Biochemist: The target is GbpR, a helix-turn-helix transcriptional regulator from Alphaproteobacteria, or possibly one domain of it. The binder is a nanobody.

Target sequence: MKLEEKHLAQLAAVVDAGGVTAGAARLGLSQPAVSRTLSALEIRVGEPLFRPGRRPLEPTLIGAQLAHHGRVILEASRQASETVAKFRAGSVGTIRIAGVPFFMDAFISVMIGEF

Starting nanobody: EVQLVESGGGLVQAGDSLRLSCTASGRTSGIDTMAWFRQAPGKEREFVSVIGLRFGYTDYADSVRGRFSISADSAKNTVYLQMNSLKPEDTAVYYCAVTEIPYYGGDLDPDDVDHWGQGTQVTVSS

The predicted pose of the binder on its target:
């Protein structure tokens, strides 16, 4: 049995938000779409992922364990996005120096003052 | 087409109990969620209770929590609402509702309901 990474990520979002509507909003998805994903996941697992009647929505033991794996997936995705942002910031930060002493001193003073 | 038949309404006194039922017939294979709404005279239709049919997830409006209990018999495509400790404020037409959207908590949005019943009157006198 293979569990889909995106289903696990959606489960984690719902568990962390304490509800399907809030979890879906965090991911930019509709509540019905996330509900269908959770249903598909529960069918493959063969067990309920949430405890009945709890507010906020509370996972079962297996639901919480699978949500843990979903959090790892979400964190990896976040870190990948951060890597791209840092690469772009490094590229934008490149400065060409003209080589005149006064101009070099002015650049150094500005860079230090940005602390 | 899906047909919903509610029954069990009536006139009772405050503090009494009443049990509503709603049976779905026709093309029922897509129904994942059954719910109850109610509408009092001069008010908007409001959520009462909901049950997901696969795993039995349930929820209730705060005004009825602890007094009402929803259950389902999936073999009969029937949902029940046990209403205990009835108050005059519970007076309304009660509507059965169904949707193919799986249920995992919170109020059911009326815009997500696929089919409505005709309603059954519940009147609670003081």
């Amino acid at each position: 049995m293979k569990l889909e990474e995106k289903h696990l990520a959606q489960l984690a979002a719902v568990v962390d938000a304490g509800g399907v509507t809030a979890g879906a909003a965090r991911l930019g998805l509709s509540q019905p779409a996330v509900s269908r994903t959770l249903s598909a996941l529960e069918i493959r697992v063969g067990e309920p992922l949430f405890r009945p009647g709890r507010r906020p929505l509370e996972p079962t033991l297996i639901g919480a364990q699978l949500a843990h794996h979903g959090r790892v997936i979400l964190e990896a995705s976040r870190q990948a996005s951060e890597t791209v942002a840092k690469f772009r910031a490094g590229s934008v930060g490149t400065i060409r120096i003209a080589g005149v002493p006064f101009f070099m001193d002015a650049f150094i003073s500005v860079m230090i003052g940005e602390f | 087409e899906v047909q919903l038949v509610e029954s069990g309404g009536g006139l009772v006194q405050a503090g009494d109990s009443l049990r509503l039922s709603c049976t779905a017939s026709g093309r029922t294979s897509g129904i994942d969620t059954m719910a109850w709404f109610r509408q009092a005279p001069g008010k908007e239709r409001e959520f009462v209770s909901v049950i997901g049919l696969r795993f039995g997830y349930t929820d209730y409006a705060d005004s009825v929590r602890g007094r009402f209990s929803i259950s389902a018999d999936s073999a009969k495509n029937t949902v029940y609402l046990q209403m205990n400790s009835l108050k005059p404020e519970d007076t309304a037409v009660y509507y059965c509702a169904v949707t193919e959207i799986p249920y995992y908590g919170g109020d059911l949005d009326p815009d997500d309901v696929d089919h409505w019943g005709q309603g059954t009157q519940v009147t609670v006198s003081s």

What does the site look like?

Structural biologist: It combines a helical surface, including target V20 and the stretch from Q31 to E42, with a loop from F50 to L57. The nanobody meets it mainly through CDR2 and CDR3. Numbering runs sequentially along each chain and follows no antibody scheme. All the structures and binding effects we discuss are computed, not measured.

Biochemist: What does T58W in the binder's CDR2 do?

Structural biologist: The modelled interaction gets stronger. Threonine only grazes target G53, whereas tryptophan lies against both P52 and G53. Its broad ring probably suits a stretch where proline and glycine leave the loop accessible. This mutant becomes the incumbent, the best design so far and the base for further changes.

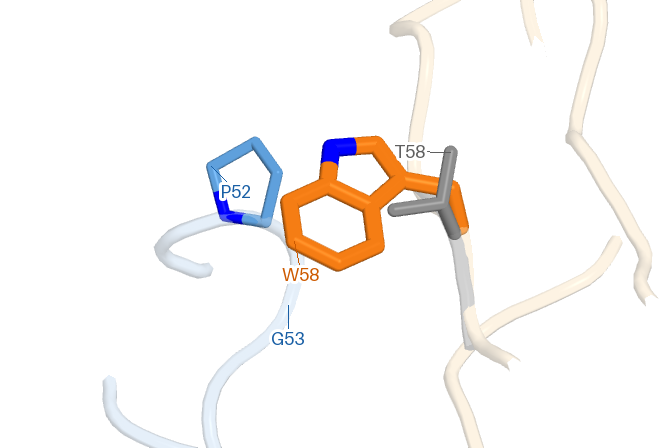
Binder T58W beside target P52 and G53, with the old side chain gray, the new one orange and target residues blue. The close-ups each come from a single predicted structure, whose polar contacts are dashed; only those that persist from model to model count as bonds in the text.

Biochemist: What about W58F together with I101W in CDR3?

Structural biologist: The pair is predicted to impair binding. Phenylalanine keeps target G53 but loses P52. W101 extends beyond isoleucine's contact with target P32 to Q31, S35 and R36, while binder F55 and Y57 give up some contacts. Wider coverage by CDR3 may not repay the losses in CDR2, though neither change is isolated.

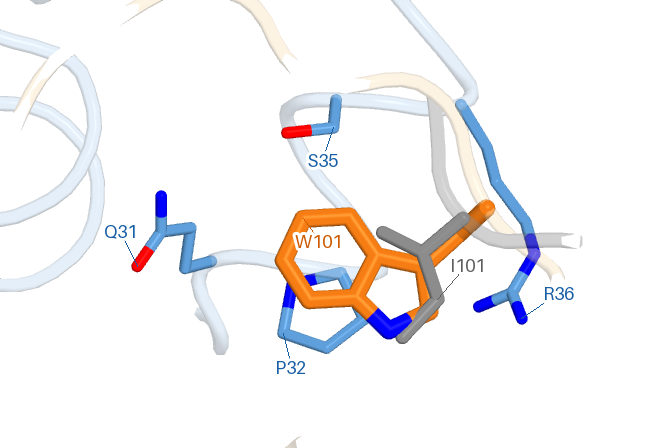
Binder I101W with target Q31, P32, S35 and R36.

Biochemist: And F55Q in CDR2?

Structural biologist: Predicted affinity falls. Phenylalanine rests against target E42 and P48, and glutamine trades that for a hydrogen bond to target S39. In this version of the loop, the bond seems a poor exchange for the ring's packing.

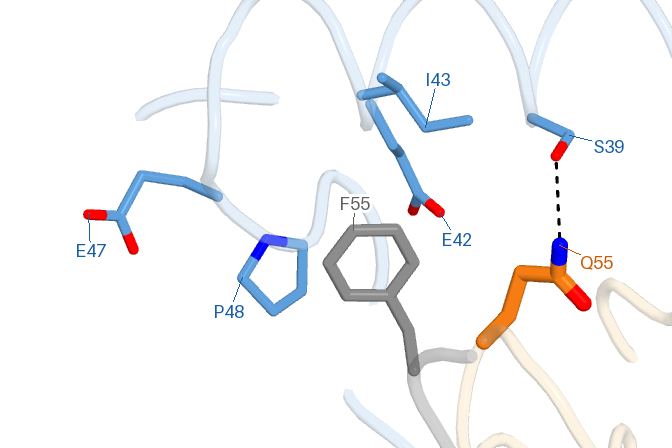
Binder F55Q with target S39, E42, I43, E47 and P48.

Biochemist: How does D107P in CDR3 fare?

Structural biologist: The modelled interface deteriorates. Either residue only brushes target R55, so the local contacts don't explain it. Elsewhere, binder F55 loses target P48, W58 loses P52, and Y57 loses a hydrogen bond to the L49 backbone. Proline's rigidity might shift how the nanobody sits.

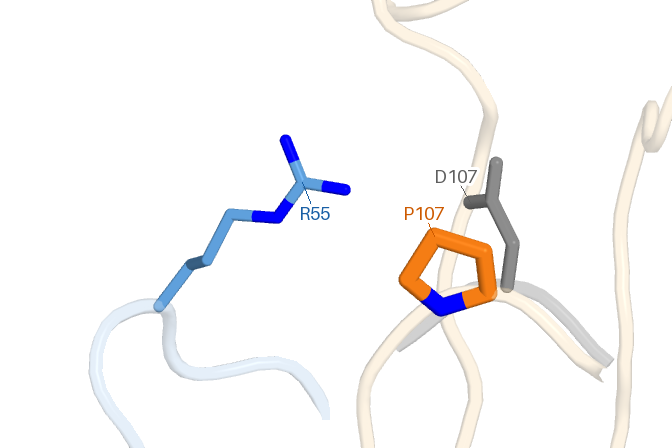
Binder D107P near target R55.

Biochemist: What happens with P102I, also in CDR3?

Structural biologist: It is predicted to be strongly deleterious. Proline nestles against the target helix at S35, R36 and S39, and with isoleucine the nanobody cannot be placed reliably. Proline's compact ring and constrained backbone may both matter.

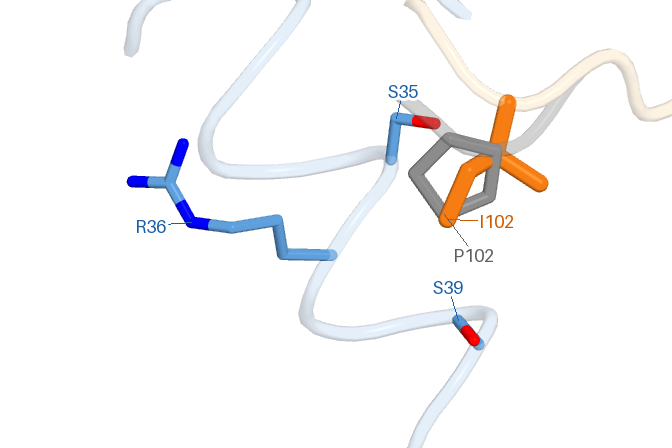
Binder P102I with target S35, R36 and S39.

Biochemist: Suppose CDR3 carries Y104R and D112T.

Structural biologist: The modelled interaction gets much weaker. Y104 sits among target V20, S35, L38, S39, E42 and F50, hydrogen-bonding to E42 and the helix backbone, while binder D112 only skims Q31 and P32. The mutant has no dependable binding geometry. Losing tyrosine is the likelier cause, but the pair cannot establish that.

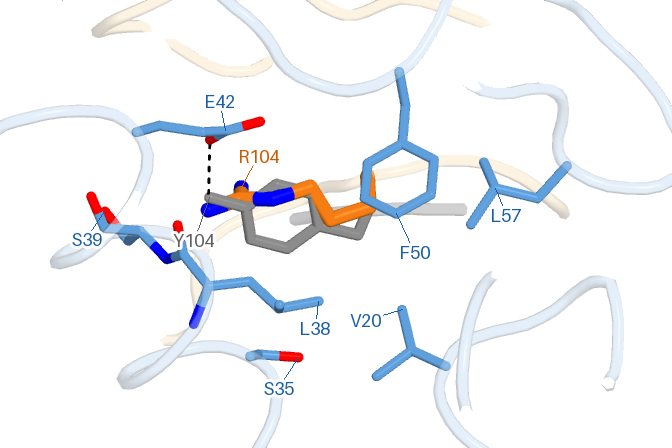
Binder Y104R with target V20, S35, L38, S39, E42, F50 and L57.

Biochemist: And Y104R with D59E in CDR2?

Structural biologist: Predicted affinity drops steeply. In the incumbent, D59 forms a salt bridge with target R55. Glutamate keeps the charge on a longer arm, but the complex is too uncertain to say whether the bridge survives. With Y104 replaced too, D59E cannot be judged separately.

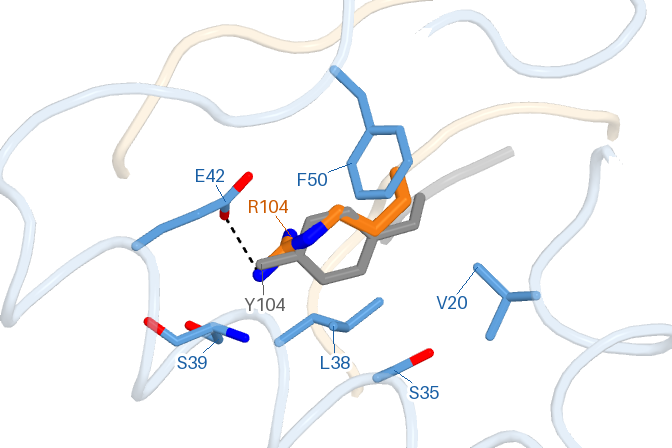
Binder Y104R with target V20, S35, L38, S39, E42 and F50.

Biochemist: What about D59S with D107L?

Structural biologist: They are predicted to impair binding severely. Serine reduces the salt bridge with target R55 to a hydrogen bond, and leucine at 107 makes no lasting contact. Binder Y104 also loses target V20, and Y57 its bond to the L49 backbone. Removing acidic groups near an arginine is a plausible cost, though I cannot divide it between the changes.

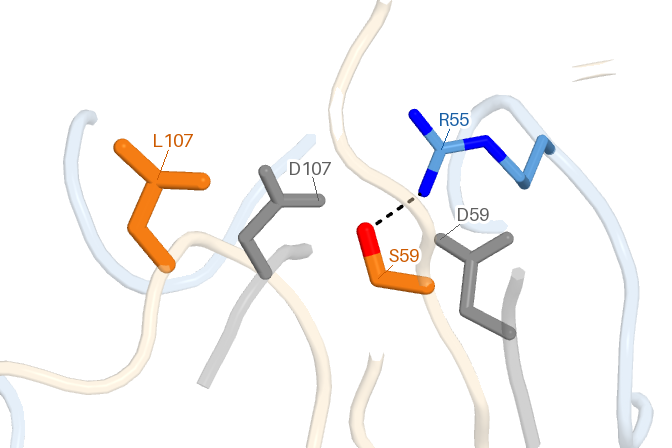
Binder D59S and D107L near target R55.

Biochemist: How about D32E in CDR1 with E100D in CDR3?

Structural biologist: The modelled interface improves. Binder position 32 makes no persistent contact with either side chain. At 100, glutamate hardly reaches target R36, whereas aspartate forms a salt bridge with it, perhaps because the shorter chain positions the charge better. Binder F55 also shifts from target P48 to I43. The bridge is the natural explanation, although the changes come together. Both enter the incumbent.

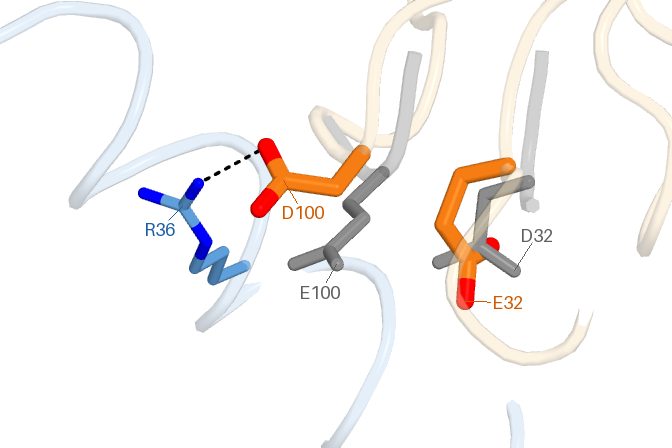
Binder E100D and D32E, shown with target R36.

Biochemist: What does Y104R do alone on this incumbent?

Structural biologist: The modelled interaction gets far weaker. Arginine still touches target V20, L38, S39 and F50, hydrogen-bonds to the S35 backbone and forms a salt bridge with E42. That looks respectable, but I infer that a flexible, charged chain suits this partly hydrophobic pocket much less than an aromatic ring does. This change could account for both earlier mutants containing it.

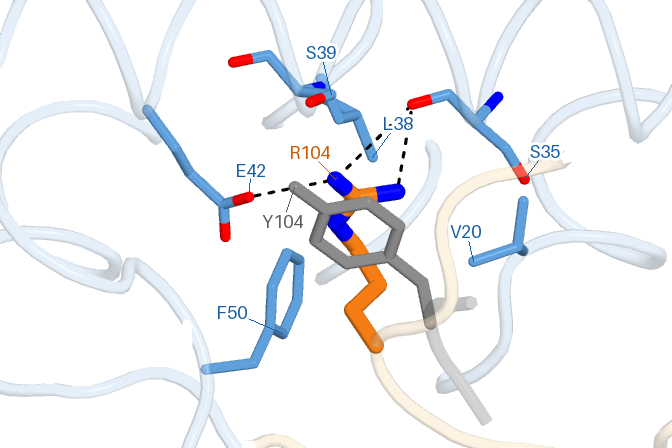
Binder Y104R with target V20, S35, L38, S39, E42 and F50.

Biochemist: And Y57D in CDR2?

Structural biologist: It is predicted to be deleterious. Tyrosine lies against target E42, F50 and P52, hydrogen-bonding to E42 and the backbone of L49 and F50. Aspartate keeps only P52 and adds a bond to the G53 backbone. Binder R54 gains a hydrogen bond to target S39, but R54 and F55 both lose I43, and F55 trades E42 for P48. Here the new contacts apparently fall short of the old.

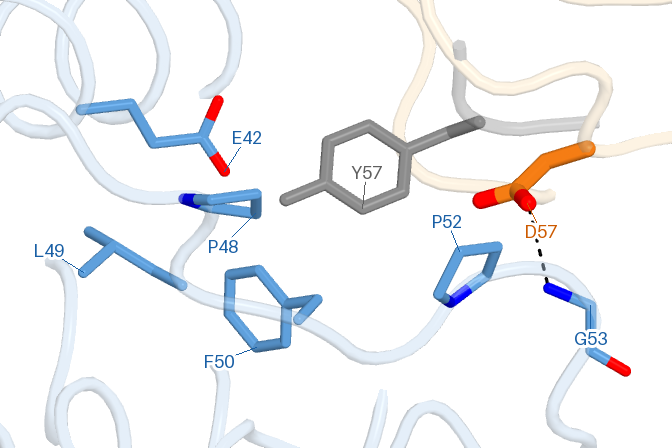
Binder Y57D with target E42, P48, L49, F50, P52 and G53.

Biochemist: What if Y57D comes with F55T?

Structural biologist: Predicted affinity rises. Threonine gives up phenylalanine's packing against target E42 and I43, only grazing E42 and P52. D57 again contacts P52 and the G53 backbone, but now also forms a salt bridge with target R55. Binder R54 bonds to S39 and pairs with E42, and the W58 backbone bonds to target R55. Binder R65 no longer crowds that like charge, although Y104 loses its bond to the L38 backbone.

The smaller residue at 55 may let CDR2 settle into a position that pairs its charges better. F55T thus rescues Y57D in the model, but its effect alone is unknown. Both changes join the incumbent.

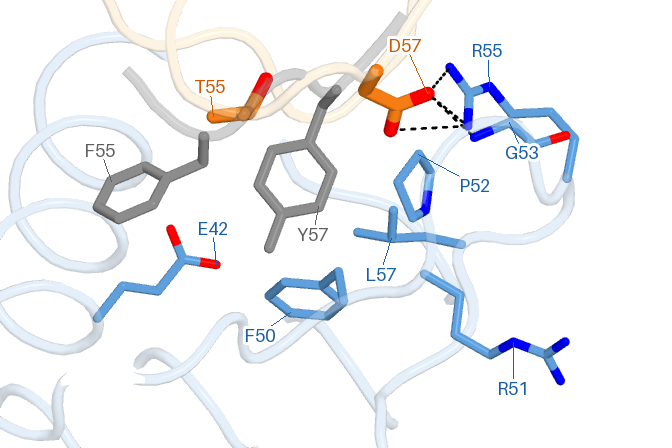
Binder Y57D and F55T with target E42, F50, R51, P52, G53, R55 and L57.

Biochemist: How does P102I fare in this background?

Structural biologist: Again the modelled interface deteriorates sharply. Proline's contacts with target S35, R36 and S39 give way to a complex with no trustworthy arrangement. The preference for proline seems to hold with either version of CDR2.

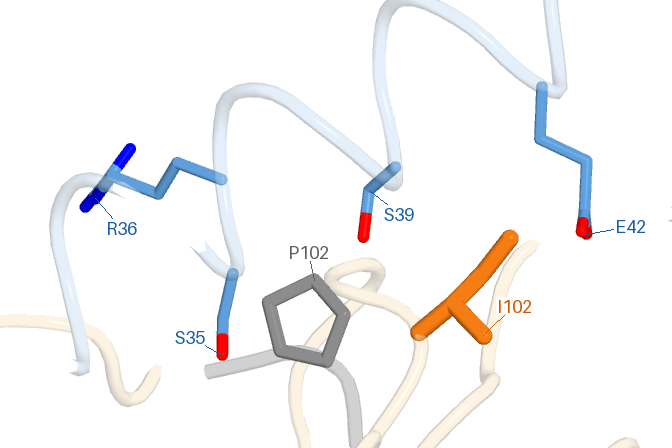
Binder P102I with target S35, R36, S39 and E42.

Biochemist: What about R54K in CDR2 with D100W?

Structural biologist: The combination is predicted to impair binding. R54's links to target S39 and E42 disappear, as does D100's salt bridge with R36, and neither replacement holds a contact. Lysine keeps the charge but lacks arginine's broad hydrogen-bonding group, and tryptophan has no charge to offer. Either loss could be responsible.

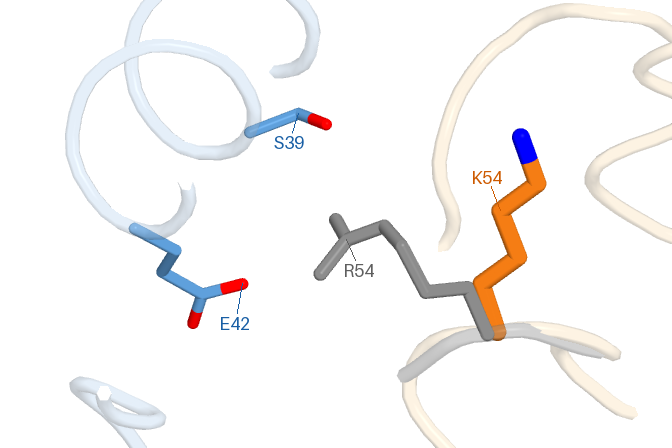
Binder R54K with target S39 and E42.

Biochemist: And Y104K?

Structural biologist: Predicted affinity falls sharply. Tyrosine fills the pocket lined by target V20, L38 and F50 and bonds to E42, whereas lysine leaves the nanobody's placement unresolved. As with arginine, a positive charge near E42 appears to be no substitute for the ring.

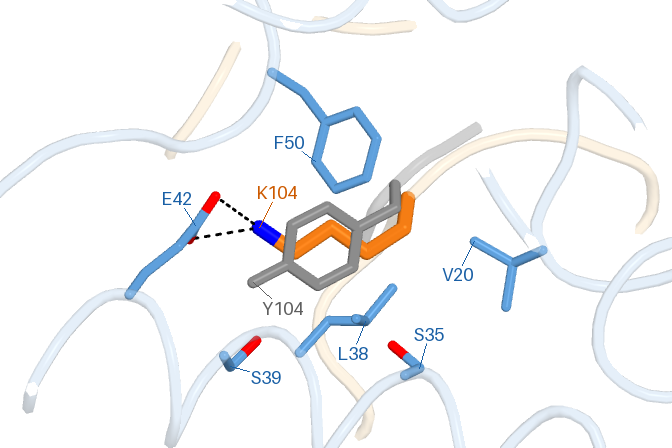
Binder Y104K with target V20, S35, L38, S39, E42 and F50.

Biochemist: What do W58M and D100E do together?

Structural biologist: The modelled interaction gets weaker. Methionine keeps the backbone hydrogen bond to target R55 but loses the packing against P52 and G53. Glutamate gives up the salt bridge and only brushes target R36. Both losses fit the earlier gains at these positions, though their shares are unknown.

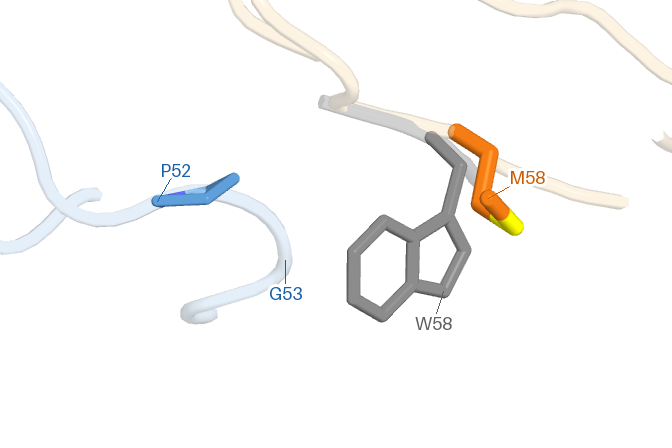
Binder W58M with target P52 and G53.

Biochemist: Which design comes out best overall?

Structural biologist: The incumbent carrying D32E, F55T, Y57D, T58W and E100D. Its predicted binding is far stronger than the starting nanobody's, and its interface is modelled with confidence.

Its sequence: EVQLVESGGGLVQAGDSLRLSCTASGRTSGIETMAWFRQAPGKEREFVSVIGLRTGDWDYADSVRGRFSISADSAKNTVYLQMNSLKPEDTAVYYCAVTDIPYYGGDLDPDDVDHWGQGTQVTVSS

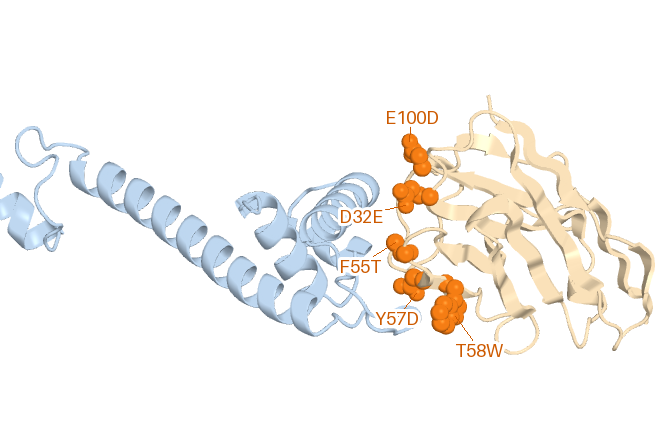
The whole final complex, with the target pale blue, the binder pale orange and side chains that differ from the start as orange spheres.

Biochemist: So what does this target want from a binder?

Structural biologist: The predictions favor tyrosine at binder position 104, in the pocket by target V20, L38 and F50, and proline at 102 against the helix, with I101 resting on target P32. They favor tryptophan at 58 to cover target P52 and G53. Around that packing they favor matched charges: binder R54 with target E42, binder D57 and D59 with target R55, and the short D100 with target R36. Aspartate at 57 is favored only alongside threonine at 55.

They argue against basic residues at 104, isoleucine at 102, proline at 107, glutamine at 55 beside Y57, and combinations that remove the salt bridges. A new polar contact is not enough in these models when it costs well-fitted packing and the neighboring residues do not compensate.